# Designing a minibinder for a Streptomyces imidazolonepropionase-like domain-containing protein

Target sequence: MATLHVTEADGSAVLVEGETITALGPYEELTDAHPQARVRRWPGILTPGLLNPYGPEILEHTYHPDPREADTYGTAPIGGERAREIFRADPSRLGASARRGVQRLFAHGTVALAGELRAKAVLDVAQRSGLVFAARPEGLPGPVSLSPKPLVLLPALTVSGPARFAVFDVADRAELVAKGASTCVATVVGGRLVYRGR

Starting binder: MSRKEELLEMFREFGSHIADLPSEYEELIAASAAFLEENYPTMTDDEIEAYVQFYMKLFINIFRTFSGKSSEDLDDFYDEFLRRLRR

Here is the predicted structure of the unmutated complex.
Amino acid sequence: MATLHVTEADGSAVLVEGETITALGPYEELTDAHPQARVRRWPGILTPGLLNPYGPEILEHTYHPDPREADTYGTAPIGGERAREIFRADPSRLGASARRGVQRLFAHGTVALAGELRAKAVLDVAQRSGLVFAARPEGLPGPVSLSPKPLVLLPALTVSGPARFAVFDVADRAELVAKGASTCVATVVGGRLVYRGR
Amino acid sequence: MSRKEELLEMFREFGSHIADLPSEYEELIAASAAFLEENYPTMTDDEIEAYVQFYMKLFINIFRTFSGKSSEDLDDFYDEFLRRLRR
């Protein structure tokens, strides 16, 4: 099955077949060339997706609460010593927390991380997610964030490349920088739609 | 030119010294530089220097990971950048 993702603000399209991109270009050209493809329309702009430099901080050092426990932990991520206490008290929470952290990353158009994960449960979650990892330099600045400043987009999509990208509901990249990663409306990893906003 | 302005200019130049860098990648280096420009009045020279060093090396690591190309020339440029910081 071929799926053509179309982004309305920039008139871009990407054709996905399996786990790869098989065509890129203006929406009108690709719809004409691929009349049998399933079409998904998105507001905003097509991007290669984001890298977040805070991999371990988000997935290992932050507790992402279970919604069923919201009365105890709330719904917002919990960092710092409080997160350490939660994981020490119940190490089995680490994998499930990391899985919820991956979902938050996808909801921000993040498809890659920097840094090394150390916990096996978290490594297993990250590997199954399809997130890509880059080496991280020393001296990480600023506080951890799901929408870091600056935002780091990955290199441009290529034909025959992996179907990995994100759509942000903004008019252009300047607005993406101004409003941040919470404007994400779709994230695709491994050719699969792993996040869809409204 | 102030130290802060010098660091920002060196960060902008970084993108122009990378052969075959896609234009979208150059644009995002420029966006990162614009972010620094908006915020440097409230940052110390040490903070800006740390920021520039970290993100420049991170972009080299991204290039290595995602382009599949050798990073040796980029590492040489980064070493020259560090030498210029010592002035």

All structures and outcomes here are computed, not measured, from predictions assessed where the two proteins meet.

## Helix 3 and the loop around the target's Pro137

The first variant changes the binder's lysine 57 to valine and leucine 58 to asparagine. Both original residues rest against the target's Pro137, and Leu58 also meets its Leu51. Predicted affinity falls sharply. The binder shifts, neither new residue holds Pro137, and its Phe54 loses the target's Gly139 and Pro141. A polar amide probably suits this nonpolar patch poorly, though the valine may share the blame.

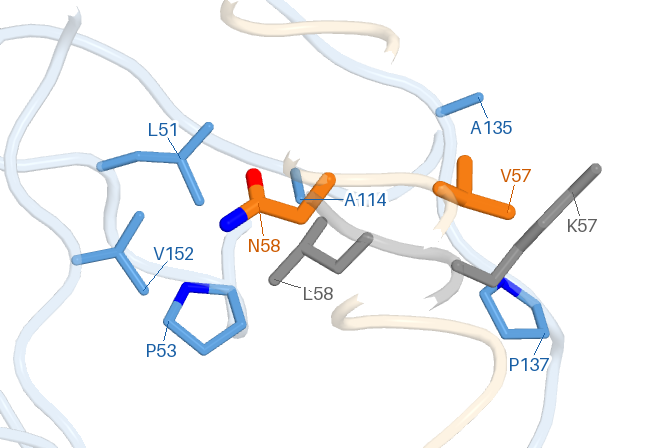
Leucine 58 to asparagine and lysine 57 to valine near the target's Leu51, Ala135 and Pro137, with old side chains gray, new ones orange and target residues blue. Each close-up shows one of several predicted models, with close polar atoms joined by dashes; some don't hold up in repeat predictions, and the text doesn't count them.

The starting design remains the parent, the best so far, for phenylalanine 54 to glutamate with phenylalanine 66 to alanine. Phe54 lies across the target's Pro53 and its loop from Arg136 to Pro141; Phe66 touches its Val132, Leu154, Pro155 and Arg164. By the model, this variant is far less likely to bind. It cannot be placed reliably, so new contacts are unknown. Removing both rings plausibly costs much nonpolar packing.

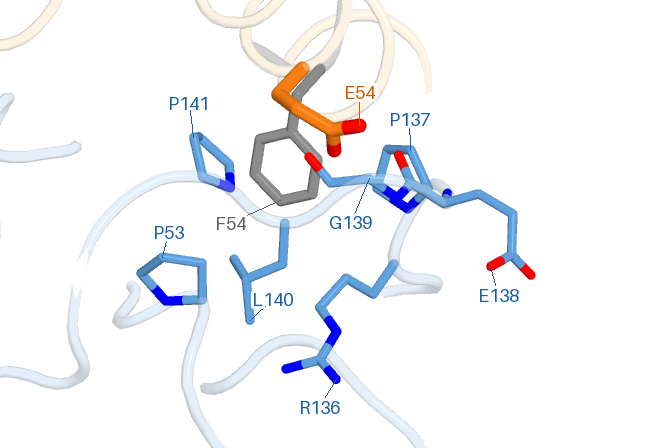
Phenylalanine 54 to glutamate, overlaid on the parent's pose, with the target's Pro53, Pro137 and Pro141.

## Helix 2 and the target's Lys149 to Leu153

Next come leucine 28 to histidine and phenylalanine 35 to asparagine. Leu28 leans on the target's Leu153, and Phe35 on its Lys149 and Pro150. Predicted affinity is essentially unchanged, and the parent stays. His28 hydrogen-bonds to the target backbone at Leu151 and Leu153, while Asn35 trades Pro150 for Val177. Gains and losses may cancel.

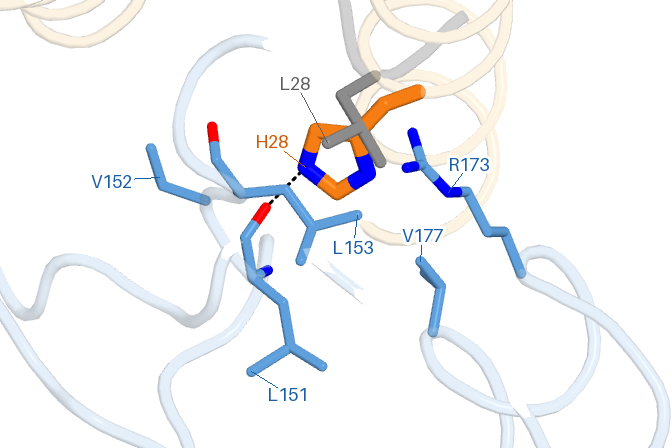
Leucine 28 to histidine beside the target's Leu151 and Leu153.

Another variant takes leucine 28 to serine and serine 32 to valine. The leucine touches the target's Leu153; Ser32 only grazes its Pro150. Predicted binding is stronger, and this becomes the parent. Ser28 hydrogen-bonds to the Leu153 backbone, and Val32 gives Pro150 a nonpolar partner. The binder's Glu24 also gains a backbone hydrogen bond with the target's Ala156. Either replacement could be responsible.

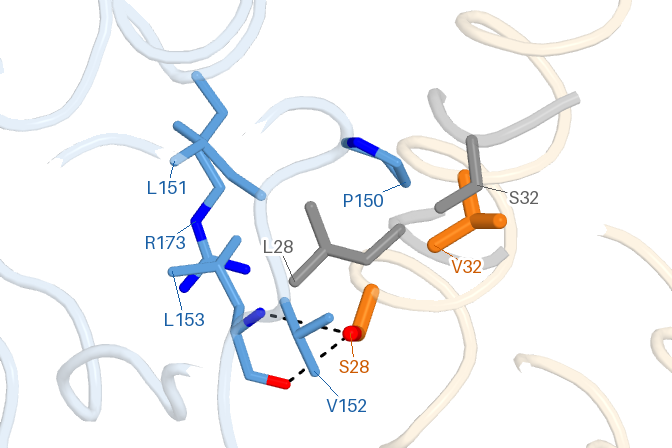
Leucine 28 to serine and serine 32 to valine, with the target's Pro150 and Leu153.

## The aromatic residues and the interface rim

Tyrosine 51 to proline is paired with phenylalanine 66 to asparagine. Tyr51 bridges the target's Pro141 and Pro150, while Phe66 meets its Val132, Leu154 and Arg164. The variant is inferior by the score and is dropped. Pro51 hardly reaches Pro141, and proline can distort a helix. Asn66 touches Pro155 and hydrogen-bonds to Arg164, apparently too little to offset the lost packing.

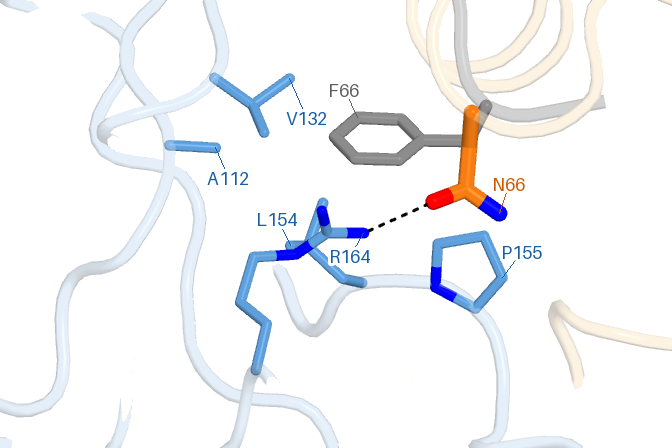
Phenylalanine 66 to asparagine near the target's Val132, Leu154, Pro155 and Arg164.

The following replacements are glutamate 27 to leucine and lysine 57 to methionine. Glu27 forms a salt bridge with the target's Arg173, and Lys57 touches its Pro137. Predicted affinity holds level, so neither is kept. Leu27 nestles against the target's Leu153, Arg173 and Val177, while the binder's Glu24 takes over the salt bridge, perhaps compensating. Met57 retains Pro137, suggesting that a long carbon chain serves there without a charge.

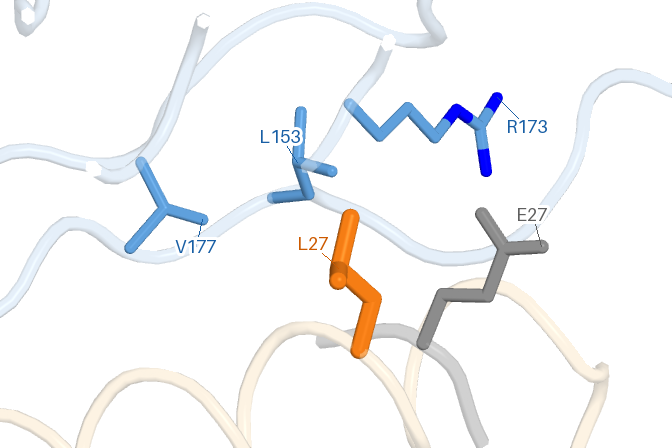
Glutamate 27 to leucine, with the target's Leu153, Arg173 and Val177.

Phenylalanine 35 to tyrosine comes with phenylalanine 54 to valine. The former ring covers the target's Lys149 and Pro150, the latter its Pro53 and Pro137 loop. Predicted affinity decreases, and the parent stands. Tyr35 keeps the same partners, but Val54 reaches only Pro137 and Leu140, and the binder's Leu58 slips off Pro137. The smaller side chain at 54 is the likelier cause.

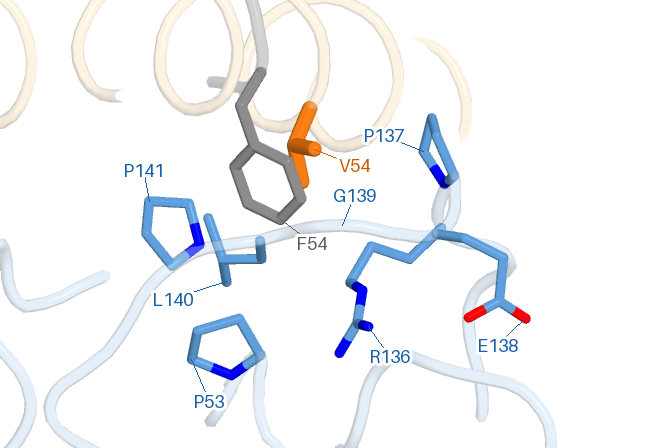
Phenylalanine 54 to valine near the target's Pro53, Arg136, Pro137, Leu140 and Pro141.

Now asparagine 61 to glycine accompanies phenylalanine 66 to histidine. Asn61 hydrogen-bonds to the target's Ala135 backbone, and Phe66 contacts its Val132, Leu154 and Arg164. Predicted binding is much weaker, and both are discarded. Gly61 makes no lasting contact, and His66 meets only Pro155. The lost hydrogen bond, a more flexible helix and a more polar ring could all contribute.

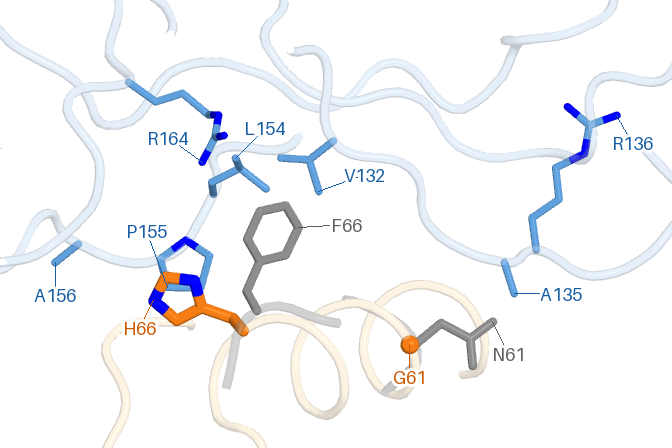
Phenylalanine 66 to histidine and asparagine 61 to glycine, with the target's Val132, Ala135, Leu154 and Pro155.

A further variant has phenylalanine 35 to arginine and alanine 50 to tyrosine. Phe35 sits on the target's Lys149 and Pro150; Ala50 just brushes its Pro141. The model finds it less likely to bind, leaving the parent in place. Arg35 keeps both partners but brings positive charge near Lys149. Tyr50 hydrogen-bonds to the target's Glu138 backbone, yet the binder's Tyr51 and Tyr55 lose the target's Pro150 and Val152, respectively. Repulsion or disturbed packing may be responsible.

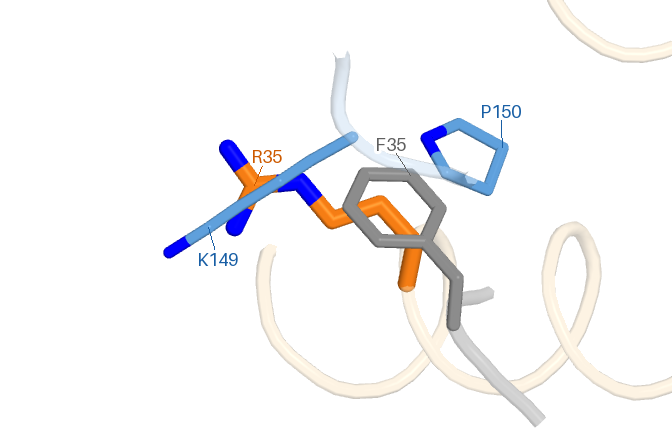
Phenylalanine 35 to arginine beside the target's Lys149 and Pro150.

Tyrosine 25 to glutamine is tried with phenylalanine 35 to tryptophan. Tyr25 touches the target's Pro155, and Phe35 its Lys149 and Pro150. Predicted affinity rises, giving a new parent. Both positions keep their partners, and the binder's Phe66 regains Pro155. The broader tryptophan ring may cover the lysine chain and proline more fully, though its effect cannot be separated from the glutamine's.

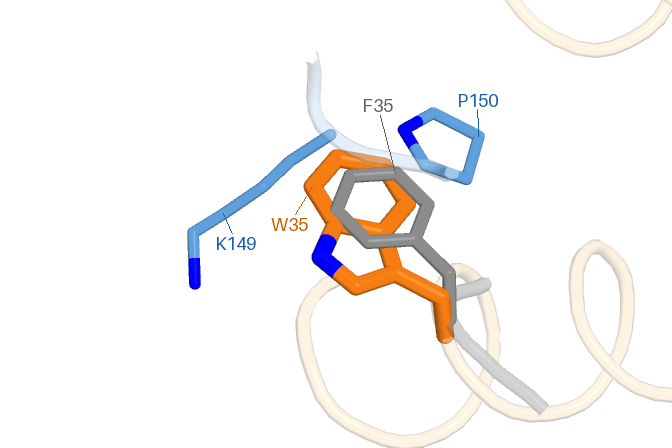
Phenylalanine 35 to tryptophan beside the target's Lys149 and Pro150.

## The target's Leu51, Val132 and Pro155

The next pair is leucine 58 to aspartate and threonine 65 to valine. Leu58 fits against the target's Leu51 and Pro137, while Thr65 skims its strand from Val132 to Ala134. Predicted affinity drops steeply, and the pair is rejected. The binder moves, Asp58 loses Leu51, and Val65 finds no stable partner. As with asparagine, a polar group at 58 seems ill suited, and burying a charge is especially costly.

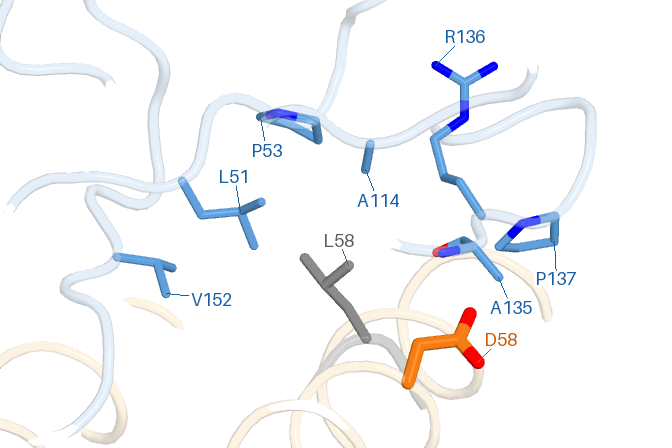
Leucine 58 to aspartate near the target's Leu51 and Pro137.

Isoleucine 62 to leucine joins phenylalanine 66 to isoleucine. Ile62 touches the target's Leu51 and Pro155; Phe66 spans its Val132, Leu154, Pro155 and Arg164. Predicted binding is weaker, so the parent is retained. Leu62 adds Leu154, but Ile66 misses Val132 and Arg164. Position 66 probably needs the ring's reach as well as its hydrophobicity.

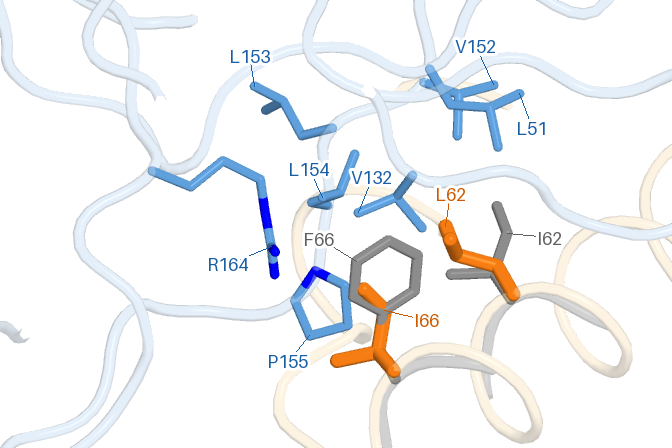
Phenylalanine 66 to isoleucine and isoleucine 62 to leucine, with the target's Leu51, Val132, Leu154 and Pro155.

Then glutamate 24 to arginine is combined with threonine 65 to glutamate. Glu24, in a binder loop, touches the target's Ala156, and Thr65 lies at the edge of its Val132 strand. This variant is superior by the score and becomes the parent. Arg24 extends over the target's Pro155, Ala156 and Thr158, with hydrogen bonds to the Ala156 backbone. Glu65 settles against its Val132 and Phe133. Neither forms a salt bridge, so added reach may matter more than charge.

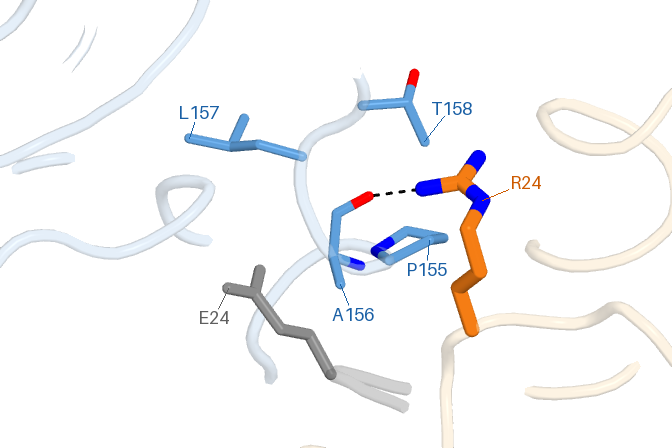
Glutamate 24 to arginine, with the old binder overlaid on the new pose, near the target's Pro155, Ala156 and Thr158.

Alanine 30 to glutamate is tested alongside isoleucine 62 to methionine. Ala30 has no consistent target partner, whereas Ile62 meets the target's Leu51 and Pro155. Predicted affinity hardly moves, and the parent stays. Glu30 remains unengaged, while Met62 keeps Leu51 and exchanges Pro155 for Val152 and Leu154. This nonpolar site seems to accept more than one shape.

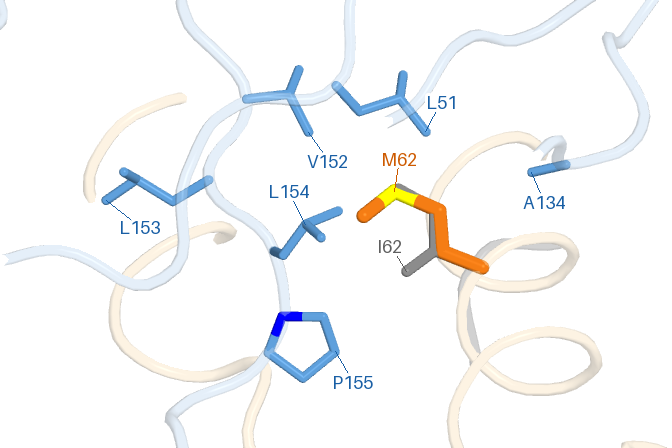
Isoleucine 62 to methionine among the target's Leu51, Val152, Leu154 and Pro155.

## Around the target's Val152 and Val177

Glutamine 25 to phenylalanine comes with alanine 31 to valine. Gln25 rests on the target's Pro155, and Ala31 scarcely reaches its Val177. Predicted affinity falls, and neither is carried forward. Phe25 still touches Pro155, Val31 engages the target's Leu151 and Val177, and neighbouring residues gain contacts too. These contacts do not explain the decline.

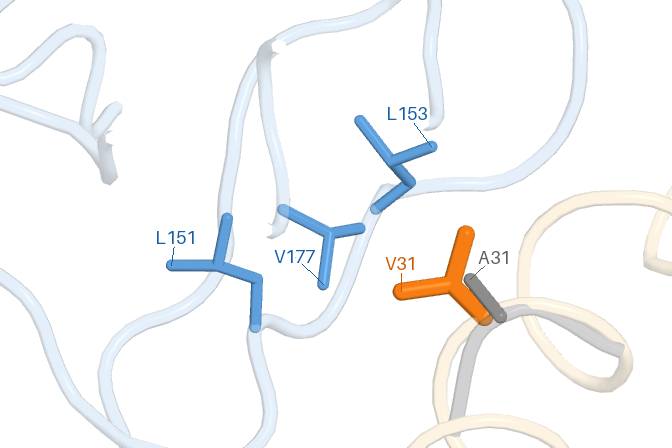
Alanine 31 to valine near the target's Leu151, Leu153 and Val177.

Another variant carries alanine 34 to methionine and phenylalanine 59 to tyrosine. Ala34 stays clear of the target, and Phe59 contacts its Val152. Predicted binding is about as strong as before, and the parent is kept. Met34 only brushes the target's Ala174, and Tyr59 retains Val152, so the extra atoms appear to add little.

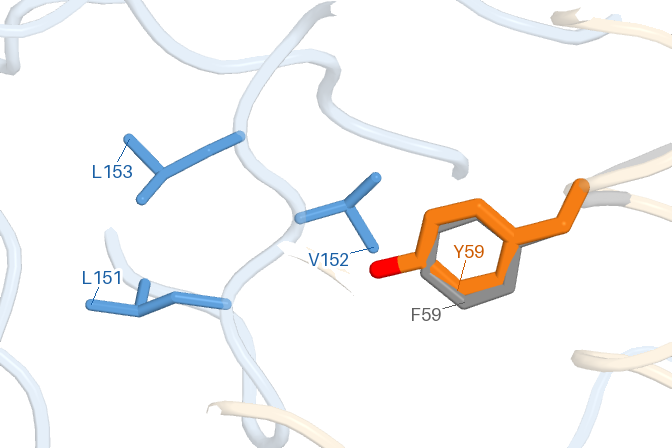
Phenylalanine 59 to tyrosine beside the target's Val152.

## The whole interface

The best design carries glutamate 24 to arginine, tyrosine 25 to glutamine, leucine 28 to serine, serine 32 to valine, phenylalanine 35 to tryptophan and threonine 65 to glutamate. Its interface is modelled confidently, and its predicted binding is far stronger than the starting binder's.

Final binder: MSRKEELLEMFREFGSHIADLPSRQEESIAAVAAWLEENYPTMTDDEIEAYVQFYMKLFINIFREFSGKSSEDLDDFYDEFLRRLRR

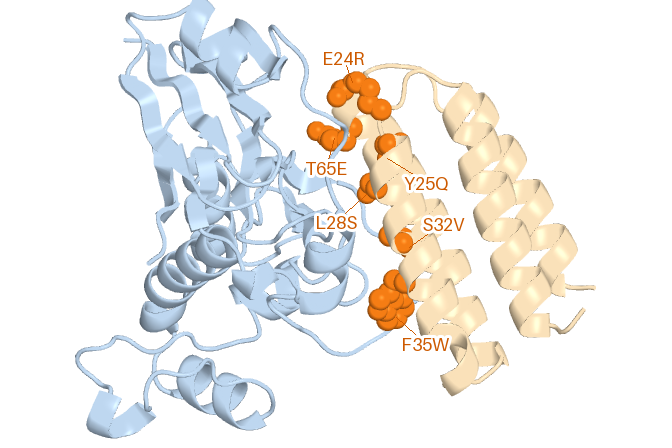
The final complex, with the target pale blue, the binder pale orange and side chains that differ from the start as orange spheres.

Because replacements come in pairs, preferences at single positions are inferences. The predictions favor a nonpolar face on the binder's helix 3: Phe54 across the target's Pro137 loop, Leu58 against its Leu51 and Pro137, and Phe66 over its Val132, Leu154 and Pro155. Aromatic rings at binder positions 51, 55 and 59 and isoleucine or methionine at 62 complete that face.

On helix 2, they favor Val32 and Trp35 around the target's Pro150, with glutamine rather than an aromatic ring at 25. The binder's Arg24, Ser28 and Asn61 supply hydrogen bonds to the target backbone, and the long Glu65 reaches the target's Val132 strand.

The predictions argue against smaller or polar side chains at binder positions 54 and 66, polar groups at 58, and probably proline at 51, glycine at 61 and positive charge at 35.